# Fitting a minibinder to a DUF29 protein

Let's begin with the surface our binder covers, a mostly helical stretch of a DUF29 domain-containing protein from Aphanizomenonaceae. One end is greasy, rich in leucine, isoleucine and phenylalanine. Toward the other, amides and charged side chains mix with the hydrophobic ones.

The target sequence: MSIGNLEDLGLGDLQQLHETDDYQWLLTNIKLLRNKQFDQLDLENLIEELTDLGNEKKNAVESLLQQVIRHLLLYQYWHVEIERNSGHWQAEIYNFRDQVNSKLTSNLRSHLVAEMPKIYQRALGYVQRKTNYQIEIDFPRESPYSLEQLLDINYLG

The starting minibinder, 70 residues long: SLRELIRRLQGLVLKQQRKIVEYRAAAQQAADDGRDSQAEVDEVMESDARTALSSVQGIVRWLQQLLAQQ

Predicted complex (target, then binder):
């Protein structure tokens, strides 16, 4: 029995390909669309993937997580201002955690894990400038936080 | 069916259009209130909705062209 090319895959095989090799699954569906073989499309998974694409919020969740990190760094390390600002910073941390937790999907969680070093460095750069590079403030050069800690509503350090 | 996929995606276009309006208004309100960190986030959310809108509109247009070629 000869094995045909990807165009010869049955719908069941294509649906399984979605779980095992999503890039080849995508390429196969694109080829089916270009060849007008609409009855062979994995329509249900296409609808799901395009729906997820249309609702993608990667930059939003990155911005929200960065705000959590910024305010945690200020709360933990900017001691001269904590008396004046502690309540404000805790309220901001709570607010941004609530927002990021409400928006997370499995894909967005994976994205945040992958981008954590970049997001931390952006937050670090911001707080260093906000505190005018004060030498007495020894912000960690790499993230001291796990994603779980950043998302934990009770975690303040 | 392809027509069903197009219809579902057109619904997503409308959803993103509503989100753009809502986030722009939210960003302006946060800025007016002096909540600069929230305004910054709301602006990113508007930008995300615009990117998603552009992507879905492009896919809808492409699928409509394929359907018309039958």
């Amino acid at each position: 029995m000869s094995i045909g090319n990807l165009e010869d895959l049955g719908l069941g095989d294509l649906q399984q390909l979605h779980e095992t090799d999503d890039y080849q699954w995508l390429l196969t569906n694109i080829k089916l669309l270009r060849n007008k073989q609409f009855d062979q499309l994995d329509l249900e998974n296409l609808i799901e993937e395009l729906t997820d694409l249309g609702n993608e919020k990667k930059n939003a969740v990155e911005s929200l997580l960065q705000q959590v990190i910024r305010h945690l760094l200020l709360y933990q390390y900017w001691h001269v201002e904590i008396e004046r600002n502690s309540g404000h910073w805790q309220a901001e941390i709570y607010n941004f955690r609530d927002q990021v937790n409400s928006k997370l999907t499995s894909n967005l969680r994976s994205h945040l894990v992958a981008e954590m070093p970049k997001i931390y460095q952006r937050a670090l750069g911001y707080v260093q400038r906000k505190t005018n590079y004060q030498i007495e403030i020894d912000f960690p050069r790499e993230s001291p936080y796990s994603l779980e800690q950043l998302l934990d509503i009770n975690y303040l350090g | 069916s392809l027509r069903e996929l197009i219809r579902r995606l057109q619904g997503l276009v409308l959803k993103q259009q509503r989100k753009i309006v809502e986030y722009r208004a939210a960003a302006q309100q946060a800025a007016d209130d002096g909540r600069d960190s929230q305004a910054e986030v709301d602006e990113v959310m508007e930008s995300d909705a615009r990117t998603a809108l552009s992507s879905v509109q492009g896919i809808v247009r492409w699928l409509q062209q394929l359907l018309a070629q039958q």

Every structure and every change in binding here comes from computation, not from measurement.

The binder's first helix lays leucines along the greasy patch, while its second crosses the more polar region. A script makes each candidate by introducing replacements into the best design so far, which we'll call the incumbent. Replaced residues always belong to the binder.

## The polar region and the leucine patch

Our first candidate has glutamine in place of Glu40 and leucine in place of Ala52, both on the second helix. The modelled interaction gets much weaker. Glu40 pairs with target Arg70 and hydrogen-bonds to target Gln67, while Ala52 rests against target Gly54. No reliable pose emerges, so we can only infer that lost charge, added bulk or both are responsible.

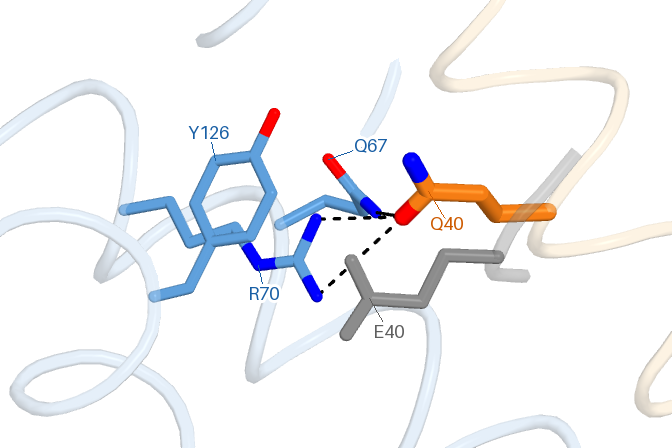
Glutamine in place of Glu40 near target Gln67, Arg70 and Tyr126, with the old side chain gray, the new one orange and target residues blue. In every panel, a dashed line is a polar contact in that particular model; a bond that most other predictions lack is treated as absent in the text.

Next we take methionine in place of Leu5 and aspartate in place of Glu40. This is a predicted loss. Leu5 nestles against target Leu43 and Ile47, where methionine would be more flexible. Aspartate keeps its charge but may struggle to reach target Arg70, although the pose is too uncertain to tell.

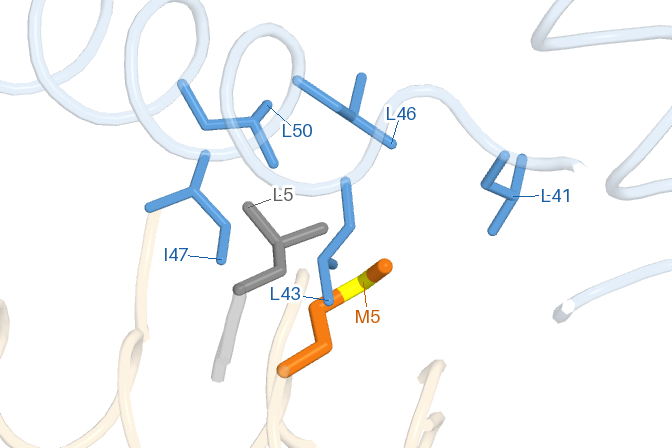
Methionine in place of Leu5, near target Leu43, Ile47 and Leu50.

With phenylalanine in place of Leu9 and glutamate in place of Met45, the modelled interaction weakens. In the incumbent, Leu9 touches target Leu50, and Met45, on the second helix, lies against target Leu64 and Lys103. The new contacts are unclear, but a ring might crowd the first site, and a carboxylate might be costly to bury at the second.

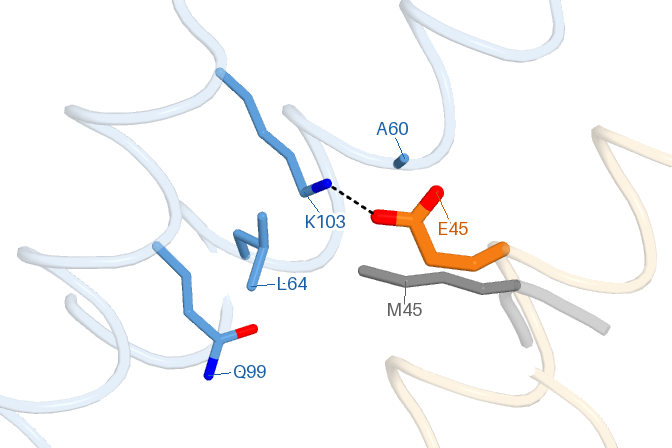
Glutamate in place of Met45, near target Leu64 and Lys103.

Now consider isoleucine in place of Gln38 and glycine in place of Met45. The predicted loss is large. Gln38, early in the second helix, hydrogen-bonds to target Asn95 and Gln99, which isoleucine's side chain cannot do. Glycine gives up methionine's packing and tends to loosen helices. Either could explain why no convincing pose appears.

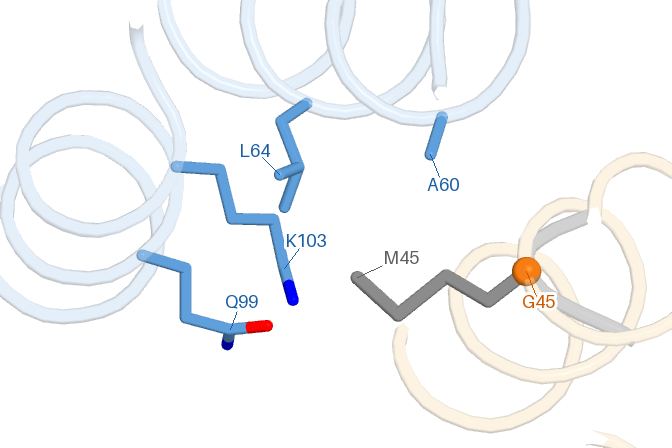
Glycine in place of Met45, overlaid on the incumbent's pose near target Leu64 and Lys103.

Alanine in place of Leu2, together with methionine in place of Ala52, makes the modelled interaction far weaker. Leu2 covers target Phe38, and alanine offers less surface. We have no dependable pose, but both larger residues tried at position 52 accompany large losses, suggesting limited room beside target Gly54.

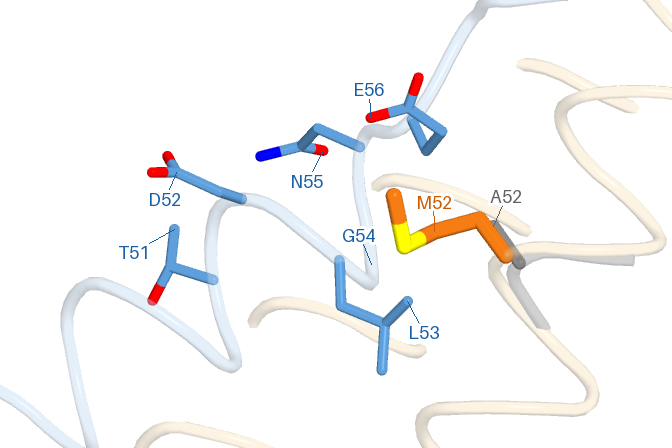
Methionine in place of Ala52, overlaid on the incumbent's pose near target Leu53, Gly54 and Asn55.

This candidate combines glutamate in place of Lys19, leucine in place of Glu40 and isoleucine in place of Val44. We get a large predicted loss. Lys19, on the first helix, sits near target Lys57, so reversing its charge could relieve repulsion. But leucine cannot pair with target Arg70, and isoleucine adds bulk where Val44 meets target Asn59 and Ser63. The pose is unresolved, and we cannot separate these effects.

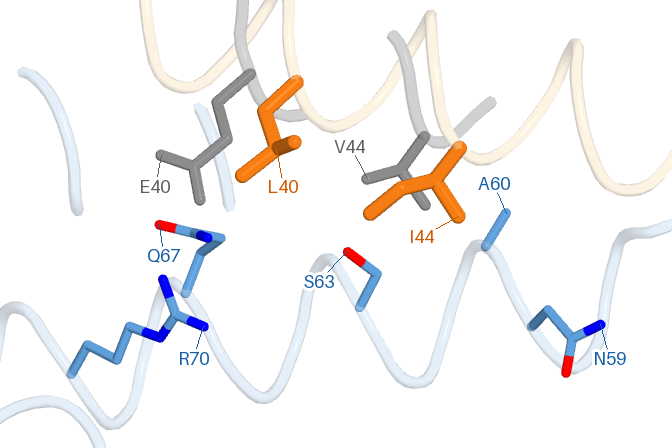
Leucine in place of Glu40 and isoleucine in place of Val44, near target Asn59, Ser63, Gln67 and Arg70.

## Around the target's Asn59 and Gln67

Take tyrosine in place of Arg8, glutamine in place of Leu12 and proline in place of Asp48. The modelled interaction weakens sharply. On the first helix, Arg8 only grazes target Ile47, and Leu12 rests on target Thr51. Asp48 hydrogen-bonds to target Asn59 and the backbone of target Ala60. Proline could remove those bonds and kink the second helix, though we lack a trustworthy pose to check.

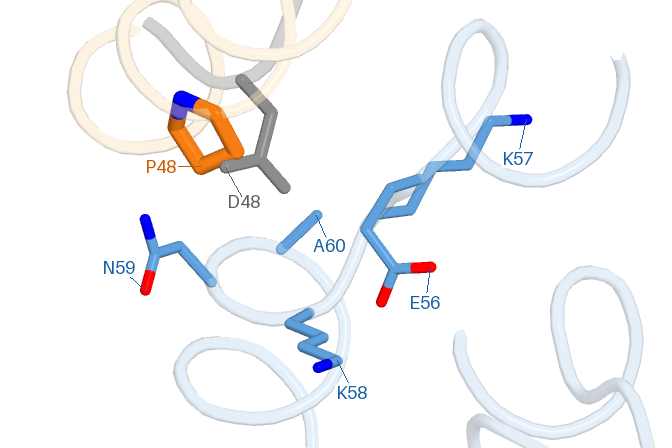
Proline in place of Asp48, overlaid on the incumbent's pose near target Asn59 and Ala60.

What about glutamate in place of Gln38 and serine in place of Asp48? The result is a large predicted loss. Glutamate has glutamine's shape but cannot donate a hydrogen bond to target Asn95 or Gln99, and serine has less reach than aspartate toward target Asn59. The candidate finds no settled pose, and neither replacement can be singled out.

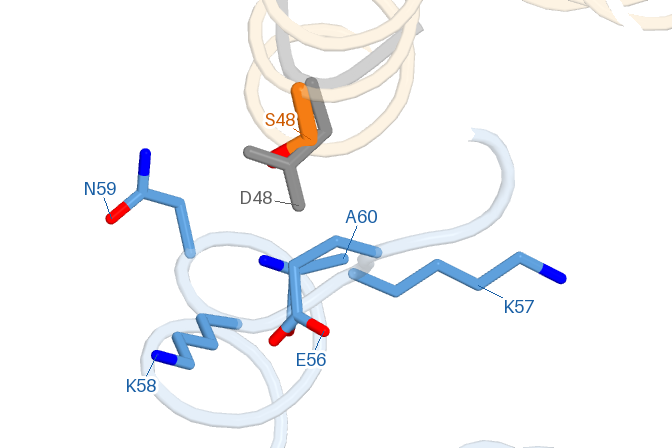
Serine in place of Asp48, overlaid on the incumbent's pose near target Glu56, Asn59 and Ala60.

Then come histidine in place of Leu5, glutamate in place of Gln38 and arginine in place of Met45. The modelled interaction is much weaker. Two hydrophobic contact residues turn polar, position 38 again loses its donor, and arginine may repel target Lys103. With the binder's placement uncertain, these remain plausible explanations only.

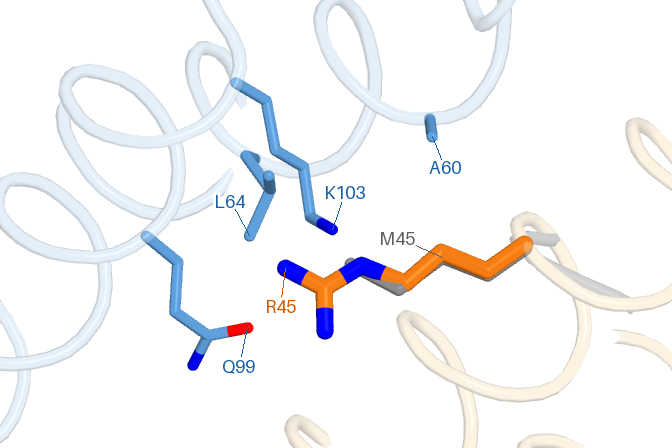
Arginine in place of Met45, overlaid on the incumbent's pose near target Leu64 and Lys103.

Asparagine in place of Gln16, tryptophan in place of Val41 and tyrosine in place of Asp48 bring a heavy predicted loss. From the first helix, Gln16 hydrogen-bonds to the target's Gly54 backbone and Asn55. On the second, Val41 fits among target Leu64, Gln67 and Phe96. The shorter amide may fall short and the rings may not fit, but no credible pose shows us.

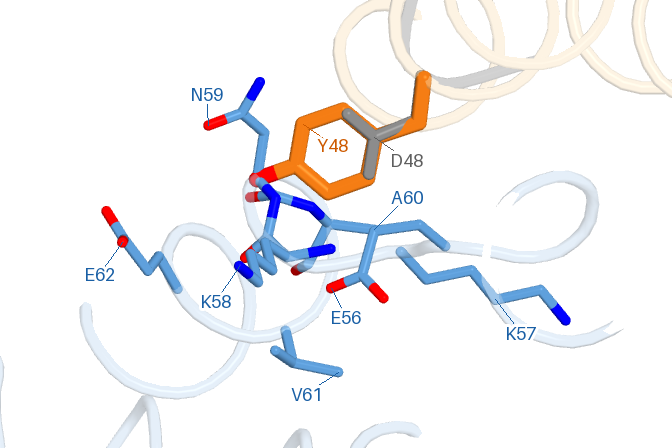
Tyrosine in place of Asp48, overlaid on the incumbent's pose near target Glu56, Asn59 and Ala60.

Now we try aspartate in place of Ser37, tyrosine in place of Asp42 and serine in place of Asp48, all on the second helix. The modelled interaction gets stronger, and this becomes the incumbent. Ser37 hydrogen-bonds to target Gln67 and touches target Phe96. Asp37 lies against both, adding a salt bridge to target Arg70 and a hydrogen bond to target His71. Ser48 keeps a bond to target Asn59 and meets target Glu56, while position 42 makes no lasting contact either way.

The pose also shifts. Binder Arg8 pairs with target Glu44, and binder Lys19 and Tyr23 engage target Glu56, while binder Glu40, Val41 and Met45 each give up a contact. Asp37 is an appealing explanation, but it is never tested alone. Notice, too, that Ser48 has now accompanied both a loss and a gain.

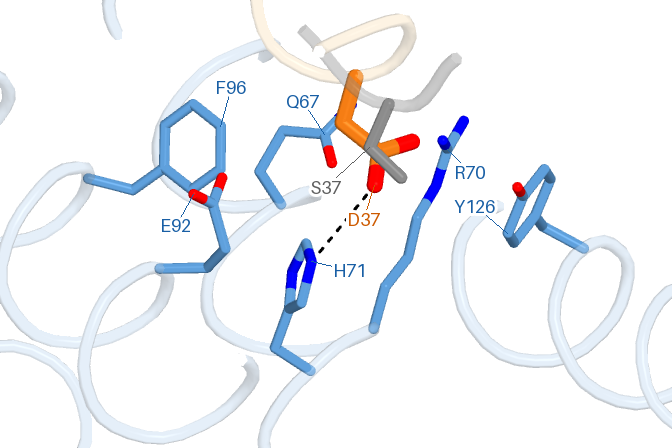
Aspartate in place of Ser37, near target Gln67, Arg70, His71 and Phe96.

## The margins of the interface

On that background, valine in place of Ile20 and proline in place of Leu66 give a predicted gain, and both are carried forward. Position 20, in the first helix, has no stable target contact before or after. Leu66, in the terminal loop, just brushes target Phe38, and proline loses that touch. Binder Leu5 now reaches this phenylalanine, but the replaced residues' own contacts don't explain the gain.

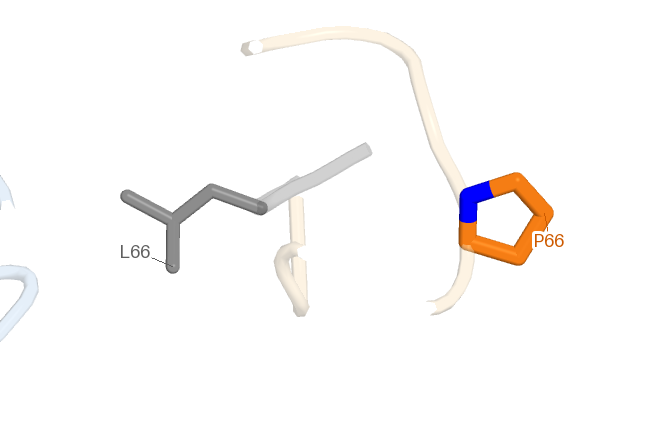
Proline in place of Leu66, with the old binder overlaid on the new pose and no target residue near enough to draw.

Next are lysine in place of Arg8, tyrosine in place of Arg35 and valine in place of Ala68. The modelled interaction gets weaker. Lys8 lies along target Leu43 and Ile47 but drops the salt bridge to target Glu44. In the connecting loop, Tyr35 loses arginine's bridge to target Glu92, and in the tail Val68 merely skims target Lys36. The missing charge pairs probably matter, as may reduced packing by binder Leu5 and Leu9.

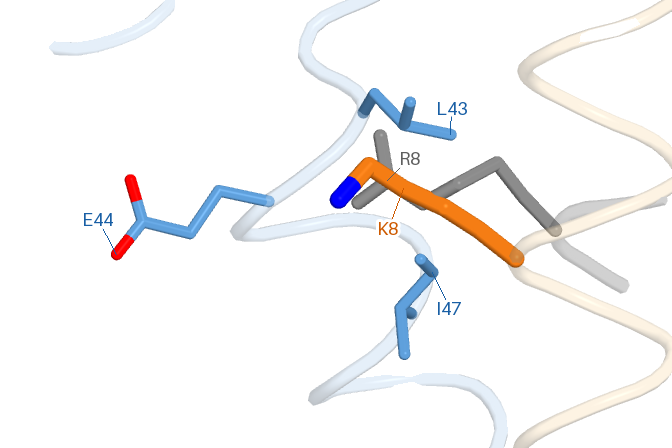
Lysine in place of Arg8, near target Leu43, Glu44 and Ile47.

For proline in place of Leu14 and asparagine in place of Gly58, one on each helix, the predicted loss is large. Neither position holds a target contact in either design. Yet the pose moves, and binder Leu2 and Leu5 come off target Phe38. A likely reading is that proline distorts the helix that presents those leucines, although Asn58 may contribute.

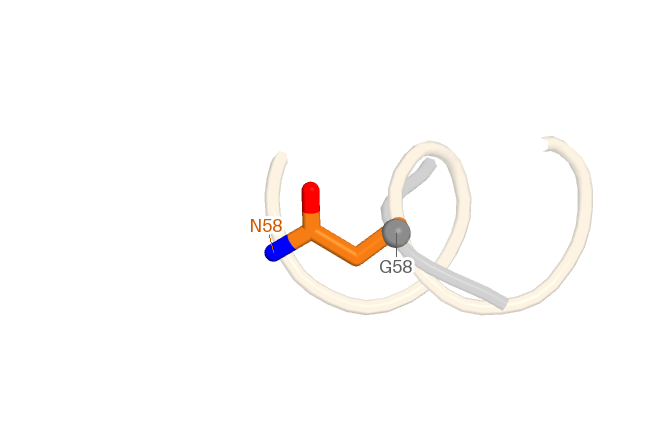
Asparagine in place of Gly58, with the old binder overlaid on the new pose and no target residue near enough to draw.

## From the target's Ile47 to its Glu56

Here we have tryptophan in place of Leu9, asparagine in place of Leu12 and tyrosine in place of Val41. The modelled interaction weakens. Position 9 moves from target Ile47 to Leu50, position 12 from target Leu50 and Thr51 to Ile47, and position 41 trades target Ser63 for Ala60. Binder Arg8 also loses its salt bridge. The new shapes seem to disturb a fit made by smaller or greasier side chains.

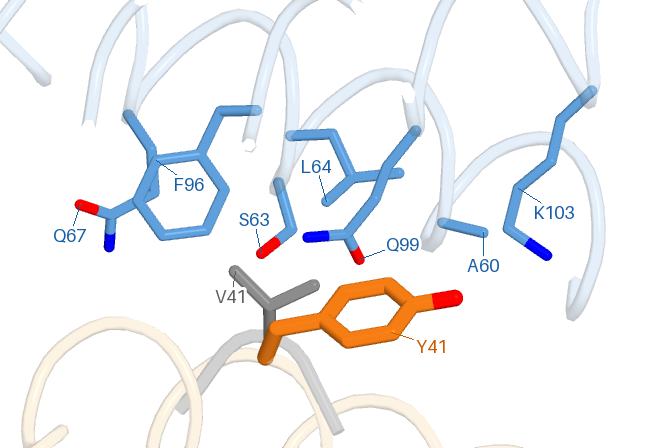
Tyrosine in place of Val41, near target Ala60, Ser63 and Leu64.

Methionine in place of Arg8 and leucine in place of Val56 produce a large predicted loss. Uncharged Met8 cannot pair with target Glu44 and only grazes target Asn29. On the second helix, Leu56 exchanges a faint touch on target Leu50 for packing against target Leu53. The binder shifts, and its Leu5 and Leu9 lose contacts, so Arg8 may help hold the first helix in register.

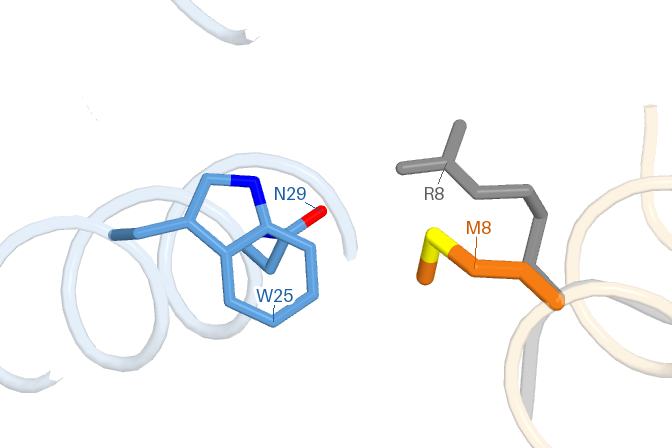
Methionine in place of Arg8, near target Trp25 and Asn29, with the old binder overlaid on the new pose.

Consider glutamate in place of Lys15 and arginine in place of Gln16, neighbours on the first helix. The modelled interaction strengthens, giving us a new incumbent. Gln16 by now scarcely reaches target Thr51, whereas the longer, positive Arg16 forms a salt bridge with target Glu56, taking over from binder Lys19. That may be a better pairing. Position 15 makes no persistent contact, though we cannot exclude an indirect effect.

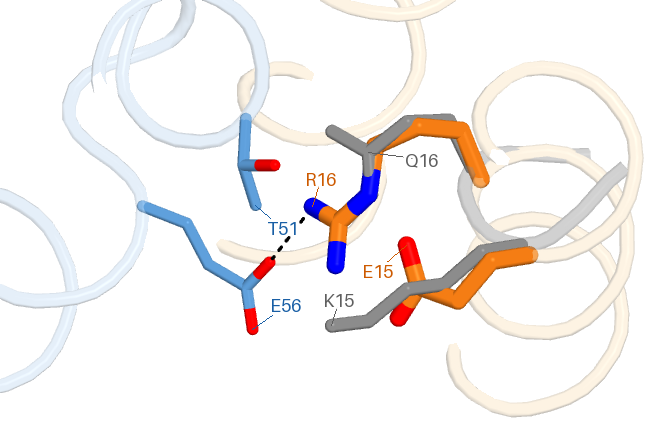
Arginine in place of Gln16 and glutamate in place of Lys15, with target Thr51 and Glu56.

With asparagine in place of Glu4 and glutamate in place of Leu12, both on the first helix, we see a predicted loss. Asn4 gives up a contact with target Leu43. Glu12 touches target Ile47 and Thr51 but leaves target Leu50. Placing a charge on this greasy surface probably costs more than new contacts by binder Leu5 and Ala52 return.

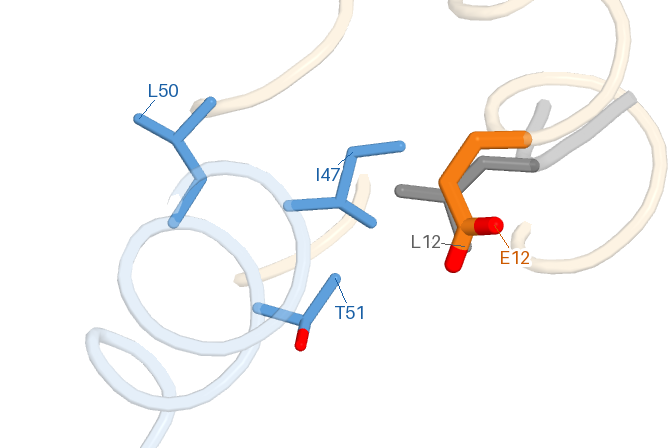
Glutamate in place of Leu12, near target Ile47, Leu50 and Thr51.

## The interface as a whole

The best design carries Glu15, Arg16, Val20, Asp37, Tyr42, Ser48 and Pro66, and its modelled interaction is far stronger than the starting design's.

Its sequence: SLRELIRRLQGLVLERQRKVVEYRAAAQQAADDGRDDQAEVYEVMESSARTALSSVQGIVRWLQQPLAQQ

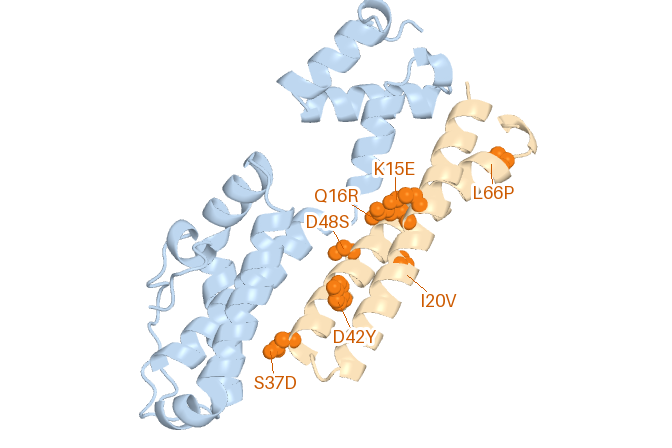
The final complex, with the target pale blue, the binder pale orange and side chains that differ from the start as orange spheres.

So what does this target want? Because replacements always arrive together, the preferences are inferences. Along the first helix, the predictions favor leucines at positions 2, 5, 9 and 12, covering the target from Phe38 to Thr51. They favor arginines at 8 and 16 for target Glu44 and Glu56, with binder Tyr23 also bonding to the latter.

Farther along, they favor a positive residue at 35 facing target Glu92, and acids at 37 and 40 around target Arg70. An amide at 38 suits target Asn95 and Gln99, and a small polar residue at 48 suits target Asn59. Between these, valines at 41 and 44 and methionine at 45 supply the packing.

The predictions argue against proline within either helix, bulky residues at 41, 48 or 52, polar replacements at the hydrophobic contacts, and removing the charges that pair with the target's own.